Student: The target is a DUF2267 domain-containing protein from Desulfocurvibacter africanus, possibly just one domain of it: MRYEQFVESVRERAGIESRREAEQTVEAFLGTLGERLPRTERDGLEAQLPNQLKNMFSCDRGTDRYDLEEFYNRAEKRMKIGYPQALERCKAVAGVLKDAVSEAYIKKVLHGLPAEYEELFGMREPGPLSPGTPEGDRGH

The starting binder is a nanobody, numbered sequentially along its chain: EVQLVESGGGLVQTGDSLRLSCAASGSSSGFSQMAWFRQAPGKQRELVARVIGLTSTTYADFAKVRFTISRDTAKQTVYLQMSSLRPEDTAVYYCAVRDRSSDYWGQGTQVTVSS

Predicted complex (target, then binder):
């Protein structure tokens, strides 16, 4: 997938009006993903991406091990939008990335991550809300 | 402090429509998931529908055709539009939300569908 196709696919899938905002969204997502992935998986994804995306994805520091909630928090900060919107945009970019590099390779990358990261790529439903009690959540 | 207020329940006849509303407050950054559950007498609470993020929806099989979930992010409100209601839809309907990693539940609103 070429750079222009990648950005346009994200723009359409995320419902983003401007190409510049779509590019910023892609940059924020890949920057966050680059921090999270082990070097081997990061390098393997970079090798499959257009040159314009590689610099967005590269990170010189070591891997930051964090859960999916912290992934979304960091992406939210980079995108400078609200958390539910950032979550939705992250899932849109992840979907385009899966199309660009193959689902089989994304599964290989996910094998090295906490299982909840499958949600990011649409390969697992988000965890259920706490099972029903008739009283609401005050009694946890 | 997250607070949830459900409204829109009531007594209706078979075939009627209802719109449930849940106004949520207390999240500093917004809710990552908003959902409706229901619990009929003597049954377990079950998912009706949920919105993940802003637009990604999931429905229980019984709700796929007749019910529509939506959210208004500006109002932090989630809606359940129910149509073609049947007596078996009689239940207490609960709003539930996820604020980051914490889940919160409303007190519920009764929906009763008569023959």
């Amino acid at each position: 997938m070429r750079y222009e196709q990648f950005v346009e696919s994200v723009r359409e899938r995320a419902g983003i009006e401007s190409r510049r905002e779509a590019e910023q969204t892609v940059e924020a997502f890949l920057g966050t993903l680059g921090e999270r992935l082990p070097r081997t998986e990061r390098d393997g994804l970079e090798a499959q991406l257009p040159n314009q995306l590689k610099n967005m994805f590269s990170c010189d520091r070591g891997t930051d091990r964090y859960d999916l909630e912290e992934f979304y928090n960091r992406a939210e900060k980079r995108m400078k939008i609200g958390y539910p919107q950032a979550l939705e945009r992250c899932k849109a970019v992840a979907g385009v990335l899966k199309d660009a590099v193959s689902e089989a390779y994304i599964k290989k990358v996910l094998h090295g991550l906490p299982a909840e990261y499958e949600e990011l790529f649409g390969m697992r439903e988000p965890g259920p809300l706490s099972p029903g009690t008739p009283e609401g959540d005050r009694g946890h | 402090e997250v607070q949830l207020v459900e409204s829109g329940g009531g007594l209706v006849q078979t075939g009627d429509s209802l719109r449930l509303s849940c106004a949520a407050s207390g999240s500093s950054s917004g809710f990552s998931q908003m959902a409706w559950f229901r619990q009929a007498p003597g049954k377990q609470r079950e998912l009706v529908a949920r919105v993940i993020g802003l637009t990604s929806t999931t429905y229980a099989d019984f709700a796929k055709v007749r019910f529509t979930i939506s959210r208004d992010t500006a109002k932090q409100t989630v809606y359940l539009q129910m149509s073609s209601l049947r007596p078996e839809d009689t239940a207490v309907y609960y709003c539930a939300v996820r604020d980051r990693s914490s889940d919160y539940w409303g007190q519920g609103t009764q929906v009763t569908v008569s023959s």

How does it sit?

Tutor: All structures and outcomes here are computed, not measured. The binder's CDR1 lies against target Y83, and CDR2 meets the target's P84, Q85 and E88, along with E125 and P126 in a loop. CDR3 reaches the helical target residues E69, N73 and E76 and follows that loop from G127 to S130. The binder's framework residues F37 and W105 also rest on target L129.

Student: What happens with the replacement R98I?

Tutor: The binder's R98 hydrogen-bonds to the backbone of target G127 and P128 and lies against L129. Predicted affinity falls, and the variant has no reliable pose. Isoleucine is hydrophobic enough for L129, but its side chain cannot donate hydrogen bonds, which may be the cost.

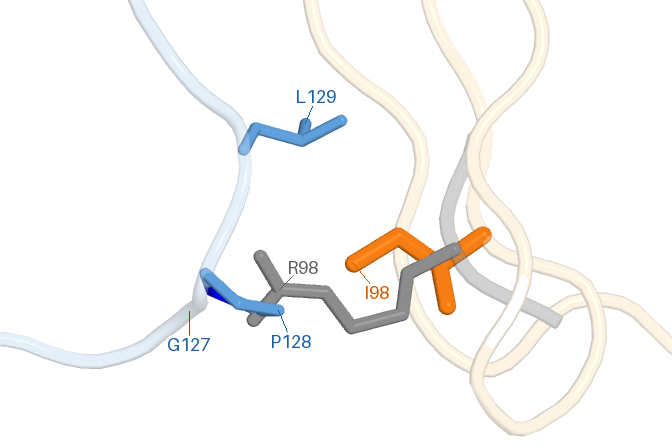
R98I is shown beside target G127, P128 and L129, with the old side chain gray, the new one orange and target residues blue. Each close-up shows one of several predicted models, with close polar atoms joined by dashes; some don't hold up in repeat predictions, and the text doesn't count them.

Student: And D99S, next door?

Tutor: The binder's D99 makes no lasting contact with the target. Predicted binding is reduced, and the docking becomes uncertain. The contacts do not explain this, though the aspartate might help shape CDR3.

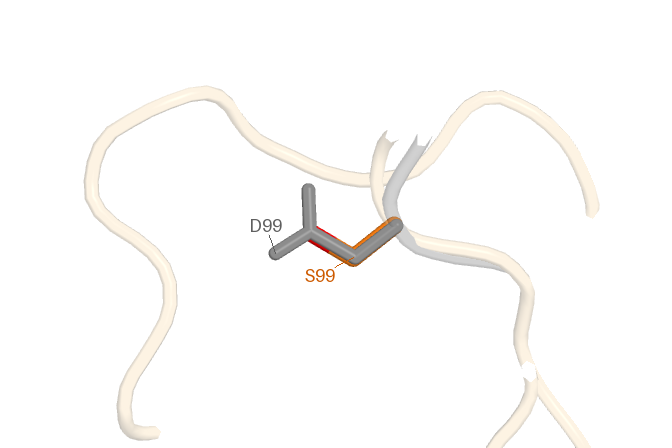
D99S is shown, with no target residue near enough to draw.

Student: How about R50L/T55R/R100K?

Tutor: The binder's R50 forms a salt bridge with target E125 and bonds to the P126 backbone. T55 hydrogen-bonds to target E88, while R100 pairs with target E76, bonds to N73 and leans on E69 and Y83. Predicted affinity falls, with no clear placement. Leucine cannot form a salt bridge, and lysine offers fewer hydrogen-bonding options than arginine, but no single replacement can be blamed.

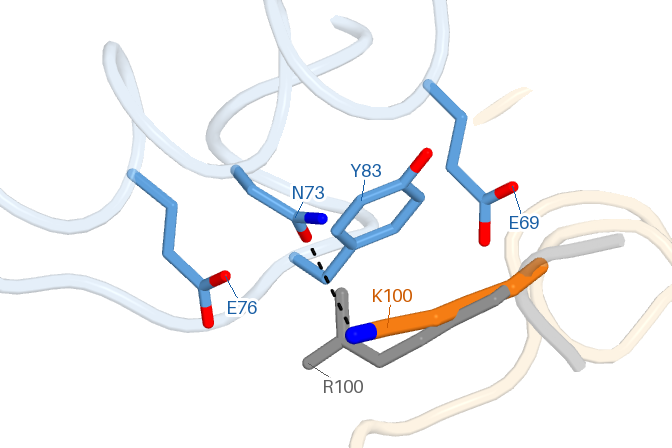
R100K is shown with target E69, N73, E76 and Y83.

Student: What does G30I/T55I/D103T do?

Tutor: The binder's G30 only grazes target Y83 and P84, and T55 holds E88. D103 rests on target L129 and bonds to the S130 backbone. This variant has reduced predicted binding and no dependable pose. Losing the T55 hydroxyl, shortening D103 or restricting the flexible glycine could each contribute.

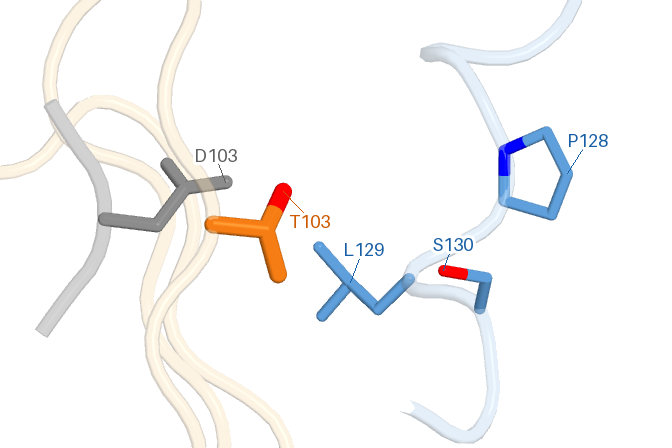
D103T is shown with target P128, L129 and S130.

Student: And L54G alone?

Tutor: The binder's L54 covers target P84 and Q85, and its backbone bonds to E88. Predicted affinity falls, leaving the binding geometry unresolved. Glycine keeps the backbone groups, so the likely cost is lost packing or a looser CDR2.

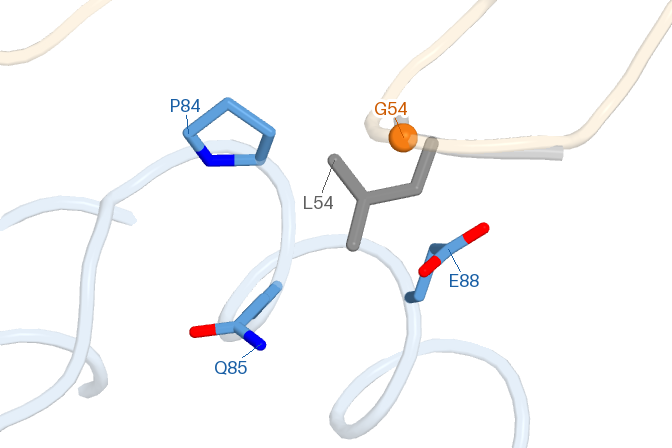
L54G is shown with target P84, Q85 and E88.

Student: What about G53A?

Tutor: The binder's G53 brushes target P84, L87 and E88. Predicted affinity rises sharply, and this variant becomes the incumbent. A53 now packs against target E88, as does its neighbor L54. The added methyl probably fills a small gap against the helix, and may also steady the loop.

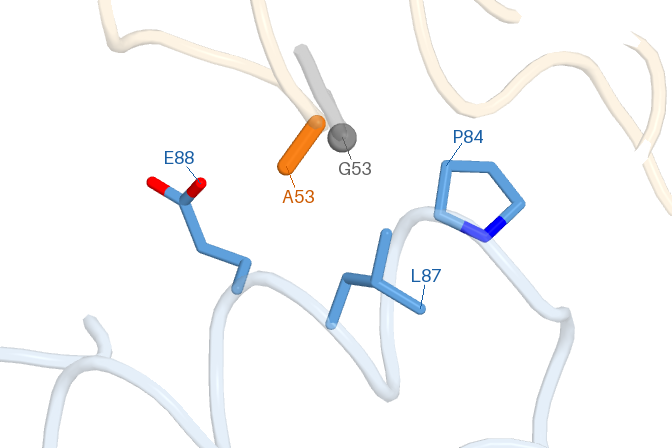
G53A is shown with target P84, L87 and E88.

Student: With A53 carried forward, how does F31M/R98Y/R100T fare?

Tutor: The binder's F31 skims target P84. R98 bonds to the target's P128 backbone and lies on L129, and R100 engages N73, E76 and Y83. Predicted binding is greatly reduced, and no convincing pose emerges. Removing both arginines from beside an acidic helix and exposed backbone is a plausible cause, though the effects are not separated.

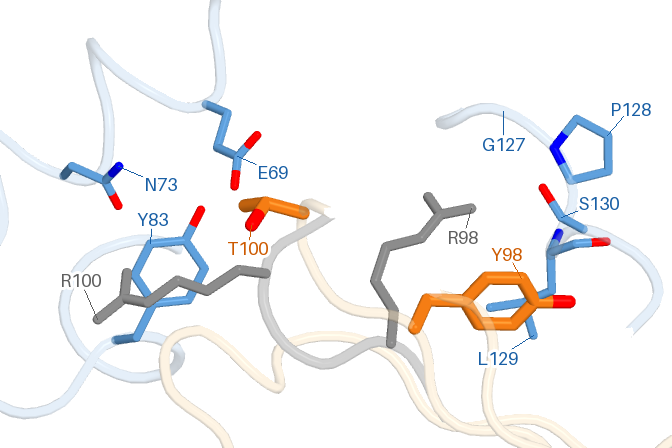
R100T and R98Y are overlaid on the earlier design's pose, with target E69, N73, Y83 and G127 to S130.

Student: What if the only replacement is F31L?

Tutor: Again, F31 has just a glancing contact with target P84. Predicted binding is essentially unchanged, so the incumbent stays. L31 is equally peripheral, suggesting that the ring is not needed. The backbone hydrogen bond between binder S29 and target Y83 disappears, at no evident cost.

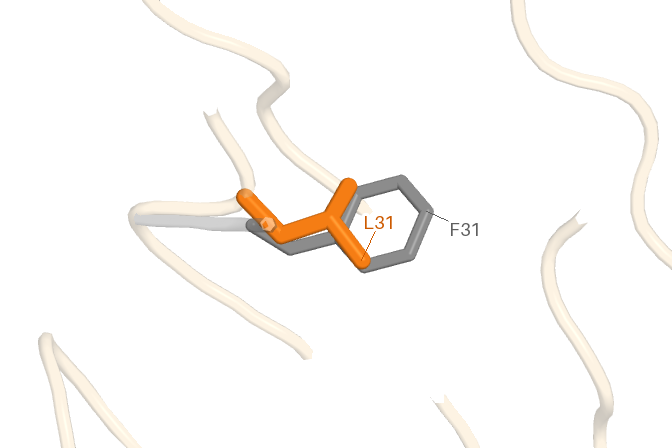
F31L is shown, with no target residue close enough to appear.

Student: And S56T?

Tutor: The binder's S56 has no consistent partner on the target. Predicted affinity holds about level, and the incumbent is kept. T56 finds no regular partner either, so its extra methyl seems to have little to do here.

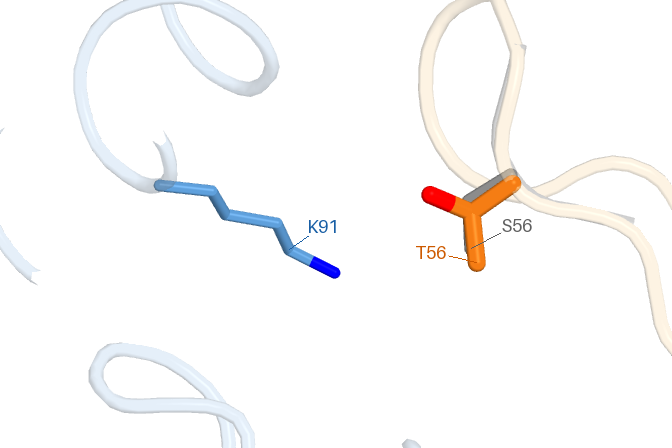
S56T is shown with target K91.

Student: What comes of R50Y/L54R/T55K?

Tutor: The binder's R50 pairs with target E125 and bonds to the P126 and G127 backbone. L54 sits against target P84, Q85 and E88, and both it and T55 bond to E88. Predicted affinity falls steeply, and the variant cannot be placed with confidence. Positive charges near E88 might look attractive, but they apparently do not make up for disturbing the close fit and removing R50.

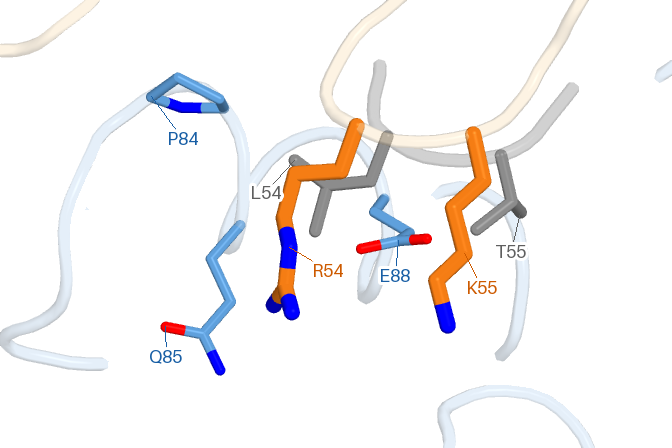
L54R and T55K are shown with target P84, Q85 and E88.

Student: How about S29Q/I52V/D103T?

Tutor: The binder's S29 shares a backbone hydrogen bond with target Y83, and I52 touches target P126. D103 lies along target L129 and S130, bonding to the latter's backbone. Predicted binding is much reduced, with no settled pose. D103T has now appeared in two weaker variants, which casts suspicion on it without isolating it.

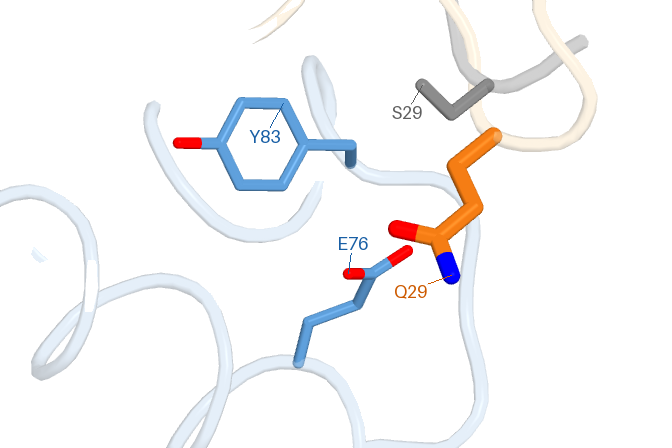
S29Q is shown with target E76 and Y83.

Student: And S29I/Q33W/D103N?

Tutor: S29 and D103 have those same contacts, while the binder's Q33 lightly touches target P126, G127 and L129. There is a large fall in predicted affinity, and the pose is uncertain. Tryptophan may crowd the target loop, and asparagine removes the aspartate's charge, but their shares are unknown.

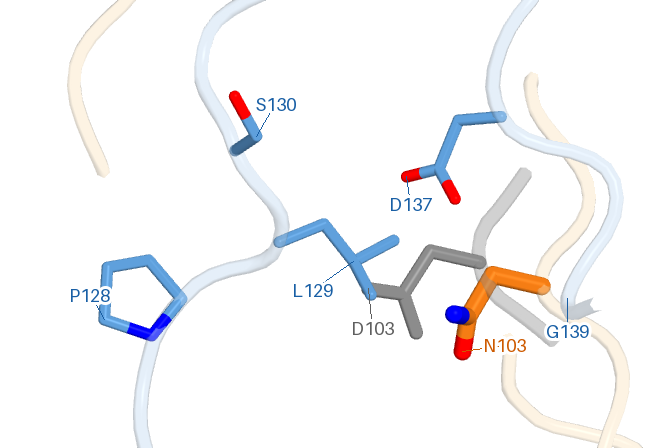
D103N is shown with target P128, L129, S130, D137 and G139.

Student: What does D103K do by itself?

Tutor: It replaces the aspartate that lies on target L129 and bonds to the S130 backbone. Predicted affinity falls a long way, and no trustworthy pose remains. A short carboxylate can accept a hydrogen bond from a backbone amide, whereas lysine's long, positive side chain cannot. Threonine and asparagine can accept such bonds, so if they contribute to the earlier losses, charge or exact geometry probably matters too.

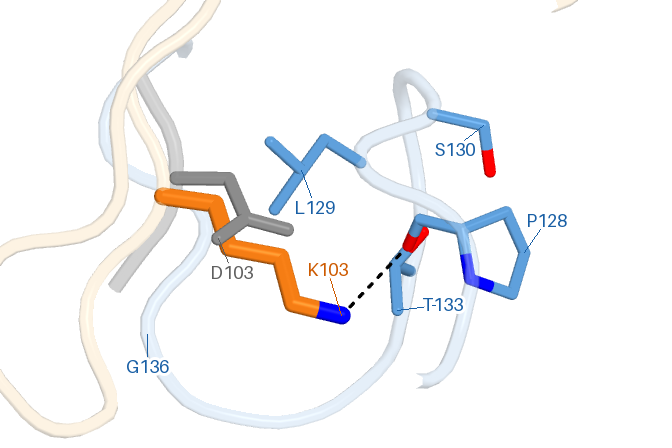
D103K is shown with target P128, L129, S130, T133 and G136.

Student: And I52V on its own?

Tutor: The binder's I52 rests on target P126. Predicted binding stays about the same, as does the incumbent. V52 still reaches P126, so the lost carbon seems dispensable. That points toward S29Q or D103T as the trouble in the earlier variant containing I52V.

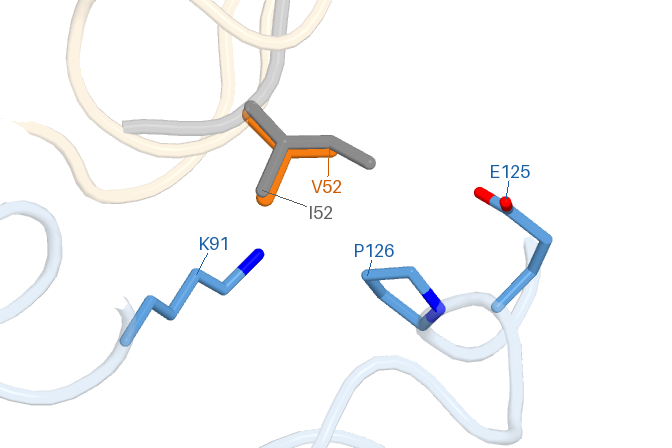
I52V is shown with target K91, E125 and P126.

Student: What about R98F?

Tutor: In the incumbent, R98 bonds to the target's P128 backbone and lies against L129. Predicted binding is strongly reduced, without a well-defined pose. Together with the isoleucine and tyrosine variants, this suggests that hydrophobic bulk cannot stand in for arginine's reach, charge and hydrogen bonding.

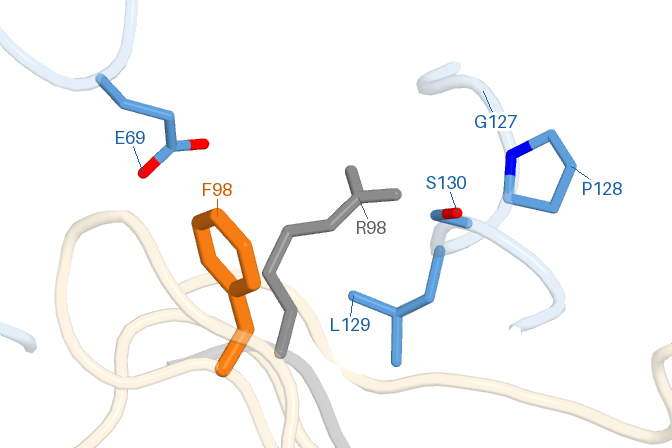
R98F is shown with target E69 and G127 to S130.

Student: How does F31Y/I52W/S56T fare?

Tutor: The binder's F31 grazes target P84, I52 rests on target P126, and S56 has no regular partner. Predicted binding is improved, making this the incumbent. W52 keeps P126 and also reaches target Y72, L87 and K91. T56 now packs against K91, while Y31 stays marginal. The binder's T58 gains a hydrogen bond to target E125, and the T55 backbone regains one to E88. The broad tryptophan ring plausibly fills space between the helices and the loop. S56T alone changes little, but neither I52W nor F31Y is isolated, so the gain belongs to the set.

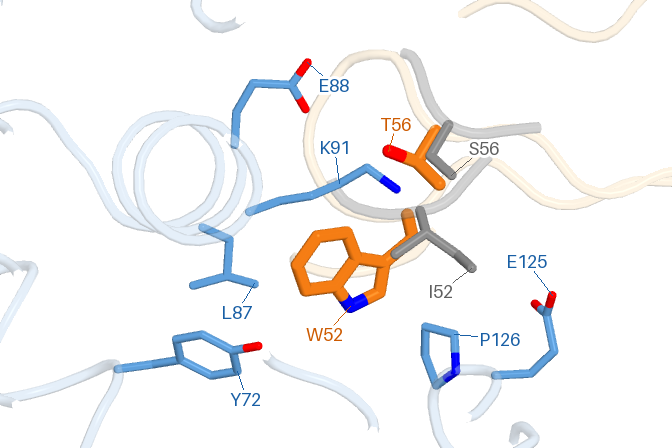
I52W and S56T are shown with target Y72, L87, E88, K91, E125 and P126.

Student: Which design is best overall?

Tutor: The one carrying F31Y/I52W/G53A/S56T. It has a confidently modelled interface and far higher predicted affinity than the start: EVQLVESGGGLVQTGDSLRLSCAASGSSSGYSQMAWFRQAPGKQRELVARVWALTTTTYADFAKVRFTISRDTAKQTVYLQMSSLRPEDTAVYYCAVRDRSSDYWGQGTQVTVSS

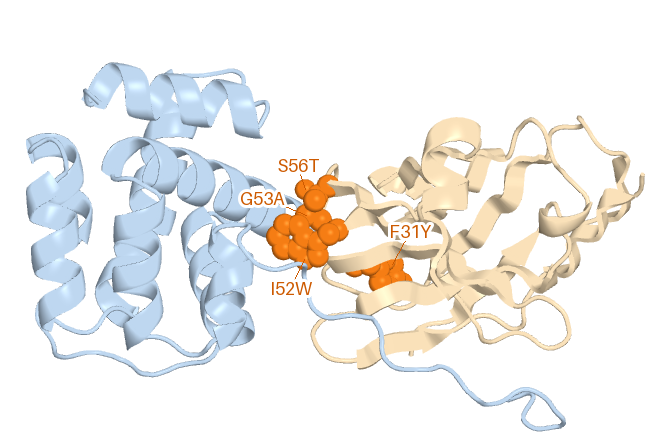
The final complex is shown with the target pale blue, the binder pale orange and the side chains that differ from the start as orange spheres.

Student: So what does this target want from a binder?

Tutor: The predictions favor close CDR2 packing against the target helix from P84 to K91. That means alanine rather than glycine at binder position 53, leucine at 54 and probably a large aromatic at 52. Along the target's loop, they favor binder R98 and D103, which hydrogen-bond to the backbone on either side of L129. Binder R50, T55 and R100 suit target E125, E88 and E76 respectively, although that evidence comes only from combined replacements.

Positions 31 and 56 tolerate the conservative changes tried. The predictions argue against hydrophobic residues at 98, lysine at 103, glycine at 54, and trading established contacts for extra positive charge near target E88. They also favor keeping D99, even though it has no steady hold on the target.